The binder covers a helical surface of a bacterial DksA/TraR C4-type zinc finger domain-containing protein. Two stretches of the target form this surface, which mixes charged side chains with leucines, isoleucines and a phenylalanine.

Target sequence: MDAAKIRQCEEKLLRRKDQIRAVLARIEKETRELTEERALDWLDQARDVSEVRLRDHLSEGYLDELEHIQMAFRRILAGGYGFCTACHEPIEARRLELFPATEFCSGCQATREALARAR

The starting design is a 78-residue minibinder: DSEERRKRMKERLPEELDELEDADEEVYEALSAIIDRNRESGGSDADLYELIKSELRERLPGLSDKQIRAIAFDIIWA

Folding the sequences together gives this model.
Amino acid sequence: MDAAKIRQCEEKLLRRKDQIRAVLARIEKETRELTEERALDWLDQARDVSEVRLRDHLSEGYLDELEHIQMAFRRILAGGYGFCTACHEPIEARRLELFPATEFCSGCQATREALARAR
Amino acid sequence: DSEERRKRMKERLPEELDELEDADEEVYEALSAIIDRNRESGGSDADLYELIKSELRERLPGLSDKQIRAIAFDIIWA
Repeated sequence: MDAAKIRQCEEKLLRRKDQIRAVLARIEKETRELTEERALDWLDQARDVSEVRLRDHLSEGYLDELEHIQMAFRRILAGGYGFCTACHEPIEARRLELFPATEFCSGCQATREALARAR
Repeated sequence: DSEERRKRMKERLPEELDELEDADEEVYEALSAIIDRNRESGGSDADLYELIKSELRERLPGLSDKQIRAIAFDIIWA
């Protein structure tokens, strides 16, 4: 990839990282507000625990995405970005544009999803 | 002491790192000021990445683009 395309991919990854950081900060603030000691009866406490667990689940997904972004950026630096890690063929340009942190081409992604569903 | 300041900056700047023998105290101070200003203003990592790369190119013209990107990456992920 030429230097302009590398810079564009880096910018997309960092913009997504910034977006995720902002979302995680909001989730953390909301979780802190839910866990404040204003909920004195059991029903309110049960509802608050459920809302905290939902937010923890969402945070796990965003944290996983940050890790994928970091690894994609490392692939840019190392010169391996844009190649499917499963089949080693180039990843489709449109796929990289939509999902700059993807490890897999569309074919290998579909195969992995089909295998996960069959299990 | 300038050795002590350099040591503290080294904790913020992973290395590539020891290859900055040409980096004097002014380089470390400039990078530290950019990081502090960005964080105090709530600036983005995308902006910080570009600012660090620009400063490195200006102050250390001997660095390759790959070295510059690696240093800037390590700073924003620290």

Nobody has made or assayed these binders, so every structure and every effect on binding is a prediction. All mutations are in the binder, and each variant is built on and compared with the current lead, initially the starting design.

## Positions 51, 53 and 54

What happens when leucine 51 goes to glutamate, lysine 53 to alanine and serine 54 to glutamate? All lie in helix 4, and only Lys53 grazes the target, at Glu10.

The variant performs about as well as the current lead in silico and is set aside. None of the new residues holds a contact, although the binder's Asp45 now rests against the target's Arg21. These positions seem to contribute little directly.

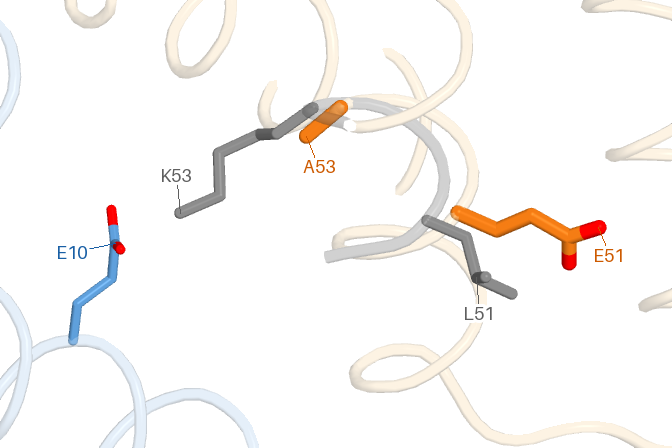
Lysine 53 to alanine and leucine 51 to glutamate, with the target's Glu10; in close-ups, old side chains are gray, new ones orange and target residues blue. The close-ups each come from a single predicted structure, whose polar contacts are dashed; the discussion ignores those that don't recur across predictions.

## Around the start of helix 4

How about serine 44 to asparagine, aspartate 45 to lysine and alanine 46 to lysine? Ser44, in a loop, brushes the target's Asp18. Asp45 forms salt bridges with the target's Lys17 and Arg21, Ala46 leans on its Leu14, and both make backbone hydrogen bonds to Asp18.

This combination underperforms badly in silico, with no reliable placement on the target. Lys45 would bring positive charge toward two basic residues, a plausible but unisolated cause.

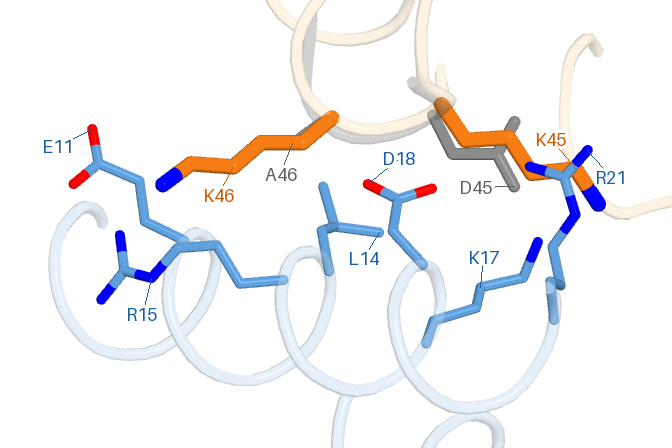
Aspartate 45 and alanine 46 to lysine, overlaid on the earlier pose near the target's Leu14, Lys17, Asp18 and Arg21.

## The C-terminus

Does alanine 78 to valine matter, at a chain end with no lasting target contact?

In silico it makes essentially no difference, and Ala78 stays. Valine finds no partner either, so its extra bulk probably goes unused.

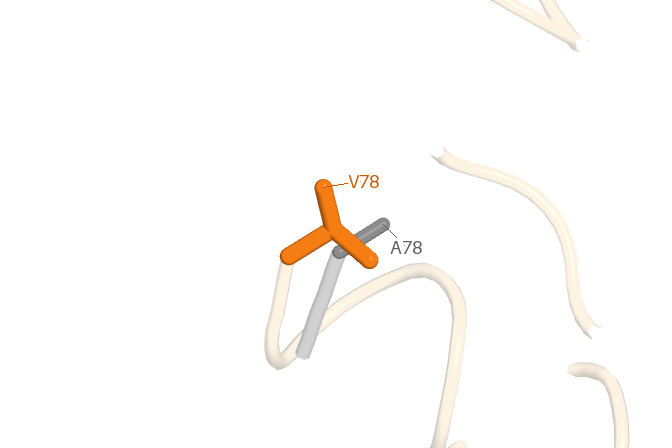
Alanine 78 to valine, with no target residue near enough to draw.

## Three sites on helix 4

What follows from aspartate 45 to asparagine, alanine 46 to valine and lysine 53 to arginine? The old residues meet the target at Lys17, Asp18 and Arg21, at Leu14 and Asp18, and faintly at Glu10, respectively.

The variant underperforms by a wide margin in silico, and its binding position is uncertain. Asparagine cannot keep the salt bridges, but the three effects cannot be separated.

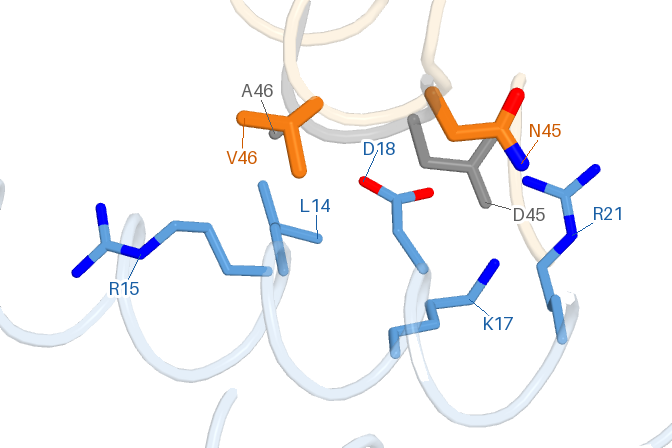
Aspartate 45 to asparagine and alanine 46 to valine, overlaid on the earlier pose beside the target's Leu14, Lys17, Asp18 and Arg21.

## Two aromatic residues

What if we change tyrosine 49 to methionine and tryptophan 77 to glutamine? Tyr49, in helix 4, lies against the target's Glu10, Leu14 and Phe73 and hydrogen-bonds to Glu10. Trp77, in helix 5, covers the target's Lys17, Ile69 and Gln70 and hydrogen-bonds to Gln70.

Together they underperform severely in silico. No convincing complex emerges, perhaps because flexible chains replace two broad, rigid rings.

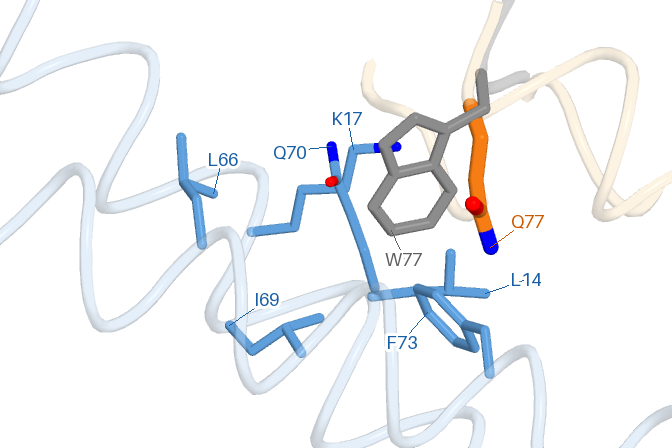
Tryptophan 77 to glutamine, with the target's Lys17, Ile69 and Gln70 among the residues drawn.

## Both ends of helix 5

And lysine 66 to leucine with tryptophan 77 to glutamate? Lys66 just reaches the target's Leu77, while Trp77 sits on its Lys17, Ile69 and Gln70.

Here the variant heavily underperforms in silico and has no dependable pose. Glutamate could in principle pair with Lys17, but would be a poor cover for nonpolar Ile69.

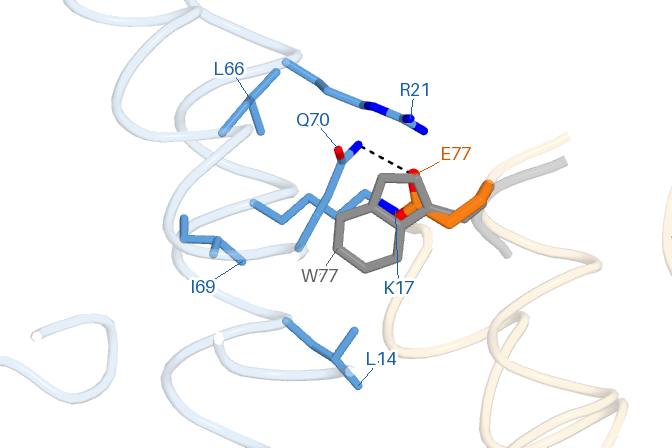
Tryptophan 77 to glutamate, near the target's Lys17, Arg21, Ile69 and Gln70.

## Neighbors at 76 and 77

What comes of isoleucine 76 to glutamate and tryptophan 77 to threonine? Ile76 skims the target's Leu14 and Lys17, beside the patch under Trp77.

The pair greatly underperforms in silico, leaving the binder's placement unresolved. Both mutations remove hydrophobic surface, which may be the reason.

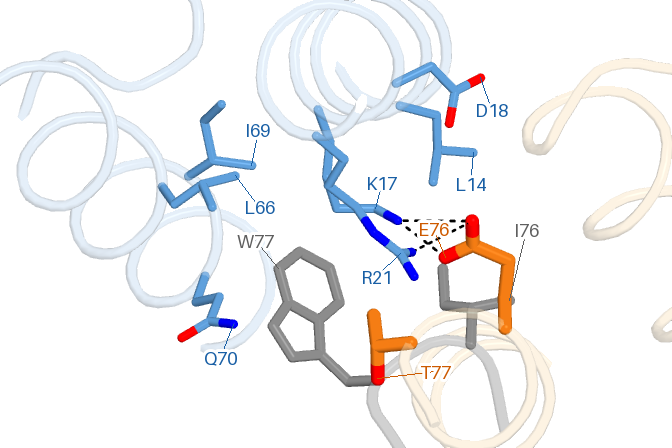
Isoleucine 76 to glutamate and tryptophan 77 to threonine, with the target's Leu14, Lys17, Ile69 and Gln70.

## Position 53

What does lysine 53 to isoleucine do alone, given that the lysine only grazes the target's Glu10?

It outperforms the current lead in silico and is carried forward. Ile53 has no persistent target contact, and the binder's Arg69 moves near the like-charged Arg7 of the target. The contacts do not explain this gain.

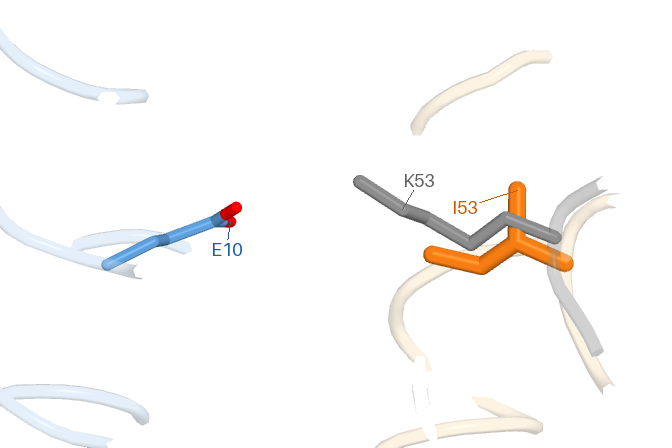
Lysine 53 to isoleucine, beside the target's Glu10.

## Position 66

How does lysine 66 to glutamine fare? The lysine lightly touches the target's Leu77 and Ala78.

The variant runs about level with the current lead in silico and is not kept. Gln66 hydrogen-bonds to the backbone of the target's Leu77, but an exposed bond competes with water and may be worth little.

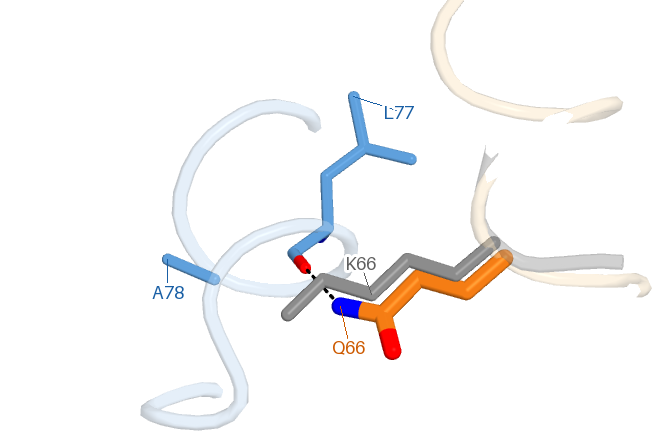
Lysine 66 to glutamine, with the target's Leu77 and Ala78.

## Positions 46, 70 and 77

Suppose we take alanine 46 to phenylalanine, alanine 70 to leucine and tryptophan 77 to lysine? Ala46 meets the target's Leu14 and Asp18, Ala70 brushes its Leu77, and Trp77 covers its Lys17, Ile69 and Gln70.

In silico, the result underperforms dramatically, without a trustworthy pose. The larger side chains may crowd the interface, and a lysine at 77 would face the target's positive Lys17.

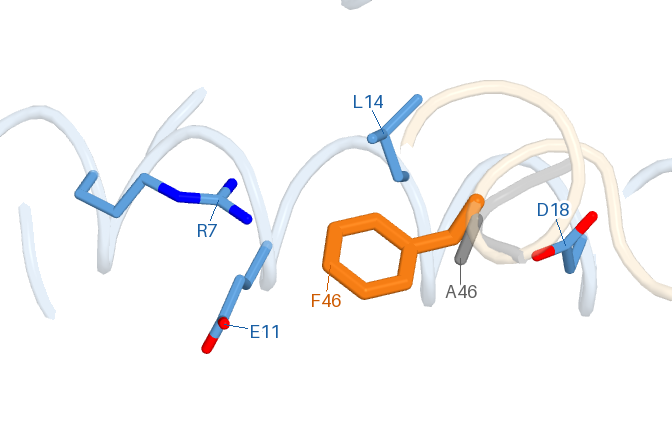
Alanine 46 to phenylalanine, overlaid on the earlier pose with the target's Arg7, Glu11, Leu14 and Asp18.

## Rearranging the rings

What about aspartate 45 to tryptophan, tyrosine 49 to phenylalanine and tryptophan 77 to leucine? Asp45 pairs with the target's Lys17 and Arg21, Tyr49 hydrogen-bonds to its Glu10, and Trp77 spans its Lys17, Ile69 and Gln70.

The trio underperforms sharply in silico and settles into no credible complex. Hydrophobicity alone seems insufficient, since these mutations give up salt bridges, a hydroxyl and the ring at 77.

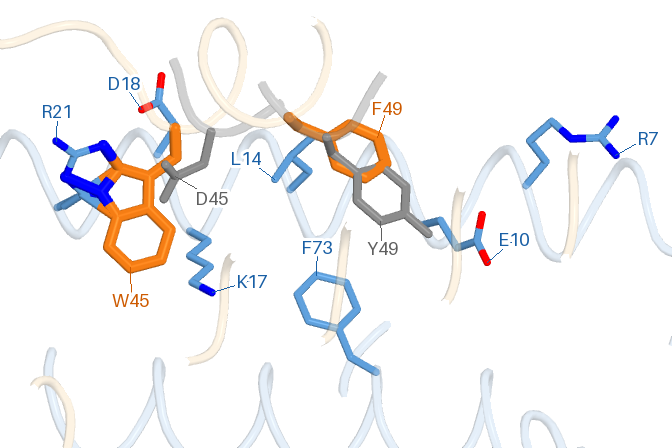
Aspartate 45 to tryptophan and tyrosine 49 to phenylalanine, with the target's Glu10, Leu14, Lys17, Arg21 and Phe73.

## Positions 50 and 66

Where do glutamate 50 to arginine and lysine 66 to asparagine take us? Glu50, in helix 4, has a salt bridge to the target's Arg7, and Lys66 skims its Leu77 and Ala78.

This variant outperforms in silico and becomes the current lead. Arg50 holds no regular contact, while Asn66 hydrogen-bonds to the backbone of the target's Leu77. Glutamine made that bond without benefit, so the source of the gain is unclear.

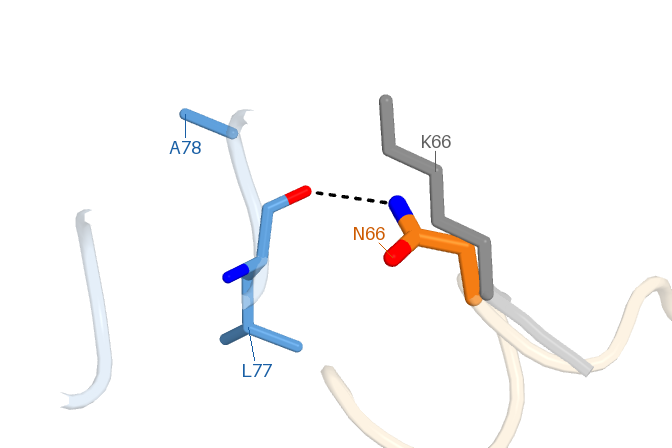
Lysine 66 to asparagine, next to the target's Leu77 and Ala78.

## Positions 45, 46 and 76

What is the effect of aspartate 45 to serine, alanine 46 to valine and isoleucine 76 to valine? Asp45 bridges the target's Lys17 and Arg21 but sits near its negative Asp18. Ala46 and Ile76 make backbone hydrogen bonds to the target's Asp18 and Lys17, respectively.

The variant outperforms the current lead in silico, and all three mutations are kept. Ser45 touches the target's Leu14 and hydrogen-bonds to its Lys17 and Asp18. Val46 rests on the target's Glu11, which also gains a salt bridge from Arg50, while Val76 only brushes Leu14 and Lys17.

Trp77 trades its hydrogen bond with the target's Gln70 for a backbone one with Arg21, and the binder's Phe73 leaves the target's Leu77. A small, neutral hydroxyl may suit this patch of mixed charge, though no single mutation can be credited.

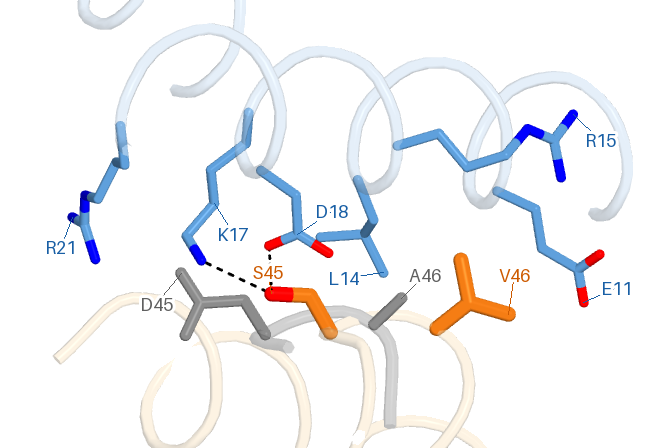
Aspartate 45 to serine and alanine 46 to valine, with the target's Glu11, Leu14, Lys17, Asp18 and Arg21.

## Positions 35, 44 and 57

How does the design take isoleucine 35 to valine, serine 44 to aspartate and arginine 57 to glutamate? Ile35 in helix 3 and Arg57 in helix 4 have no stable target contacts, and Ser44 grazes the target's Asp18.

It underperforms by far in silico. Asp44 gains a salt bridge to the target's Arg15, and Val46 adds contacts with Leu14 and Arg15. However, Ser45 loses its hydrogen bonds to Lys17 and Asp18, and Arg50 nears the like-charged Arg15. The new bridge may come at the expense of that network.

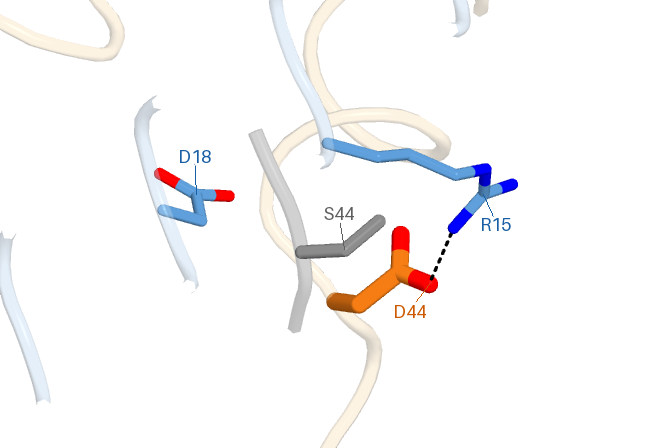
Serine 44 to aspartate, with the target's Arg15 and Asp18.

## Position 51

Does leucine 51 to alanine register, when the leucine holds no target contact?

Performance in silico is practically unchanged, so Leu51 remains. Alanine makes no contact either, consistent with a tolerant position outside the interface.

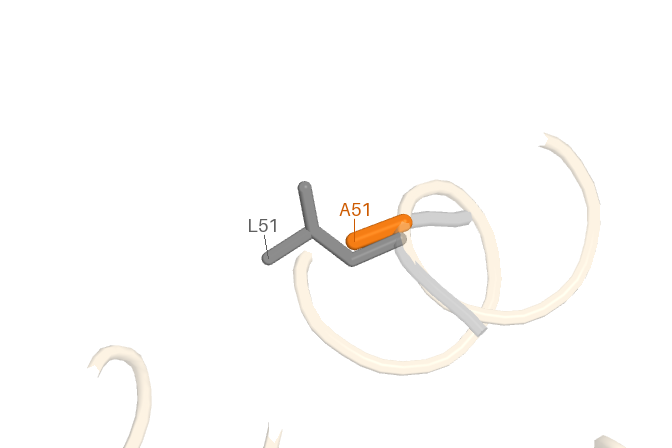
Leucine 51 to alanine, with no target residue within drawing range.

## Two loop residues

What do glutamate 21 to glycine and serine 44 to aspartate bring? Glu21 keeps no contact with the target, while Ser44 lightly meets its Asp18.

The combination strongly underperforms in silico, with no well-defined pose. Both variants carrying Asp44 fare poorly, suggesting that an acid beside the target's Asp18 is unwelcome, though glycine could also loosen the binder's fold.

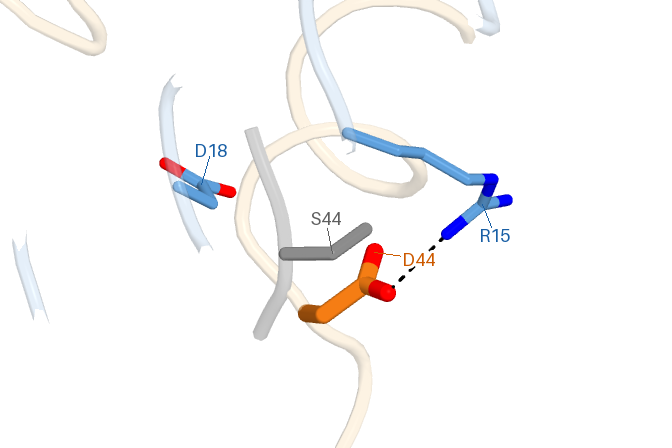
Serine 44 to aspartate, beside the target's Arg15 and Asp18.

## Across helices 4 and 5

What happens with valine 46 to histidine, alanine 70 to tyrosine and tryptophan 77 to glutamine? Val46 rests on the target's Glu11, and Ala70 skims its Leu77. Trp77 covers the target's Lys17, Leu66, Ile69 and Gln70, with a backbone hydrogen bond to Arg21.

This variant underperforms steeply in silico and cannot be placed reliably. Losing the tryptophan is a likely contributor, possibly with crowding from the two new rings.

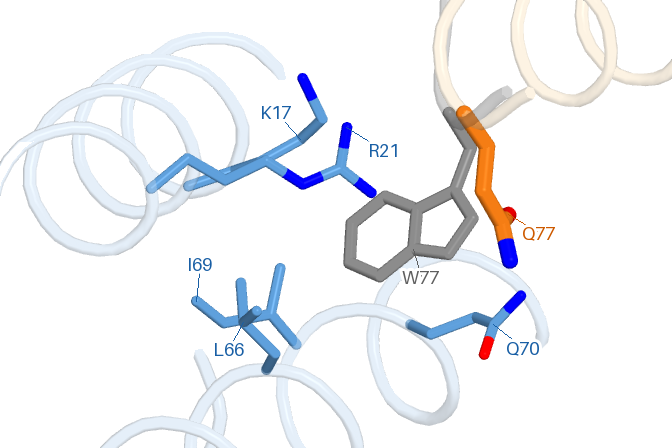
Tryptophan 77 to glutamine, overlaid on the earlier pose with the target's Lys17, Arg21, Leu66, Ile69 and Gln70.

## What this target wants

The best design carries Ser45, Val46, Arg50, Ile53, Asn66 and Val76. It far outperforms the starting design in silico, and its interface is predicted with confidence.

Final sequence: DSEERRKRMKERLPEELDELEDADEEVYEALSAIIDRNRESGGSSVDLYRLIISELRERLPGLSDNQIRAIAFDIVWA

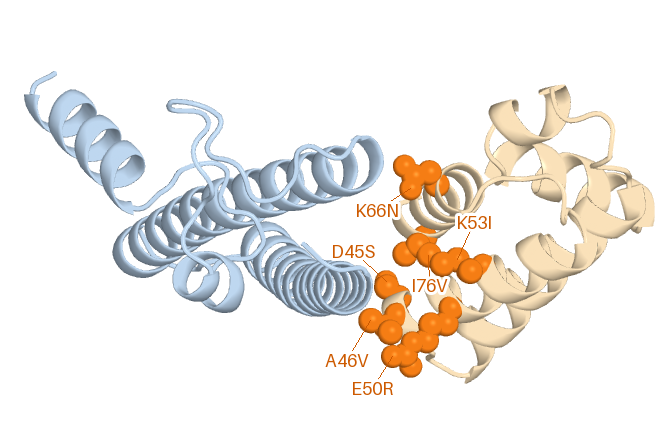
The final complex, with the target pale blue, the binder pale orange and side chains that differ from the start as orange spheres.

The predictions favor an aromatic core. The binder's Trp77 covers the target's Lys17, Leu66, Ile69 and Gln70, and every variant replacing it does far worse, although always with other mutations. Tyr49 lies on the target's Leu14 and Phe73 and offers a hydroxyl to Glu10. The binder's Phe73, never varied, meets the target's Gln70 and Phe73.

Around this core, the modelled interface uses a small hydrogen-bonding residue at 45, a compact nonpolar one at 46, and arginines at 50 and 69 facing the target's Glu11 and Glu10. An amide at 66 reaches the target's backbone, and isoleucine is favored at 53 for reasons the contacts leave open.

On the evidence of combined mutations, the predictions argue against replacing Trp77, placing an acid at 44, or putting long or bulky side chains at 45, 46 and 70.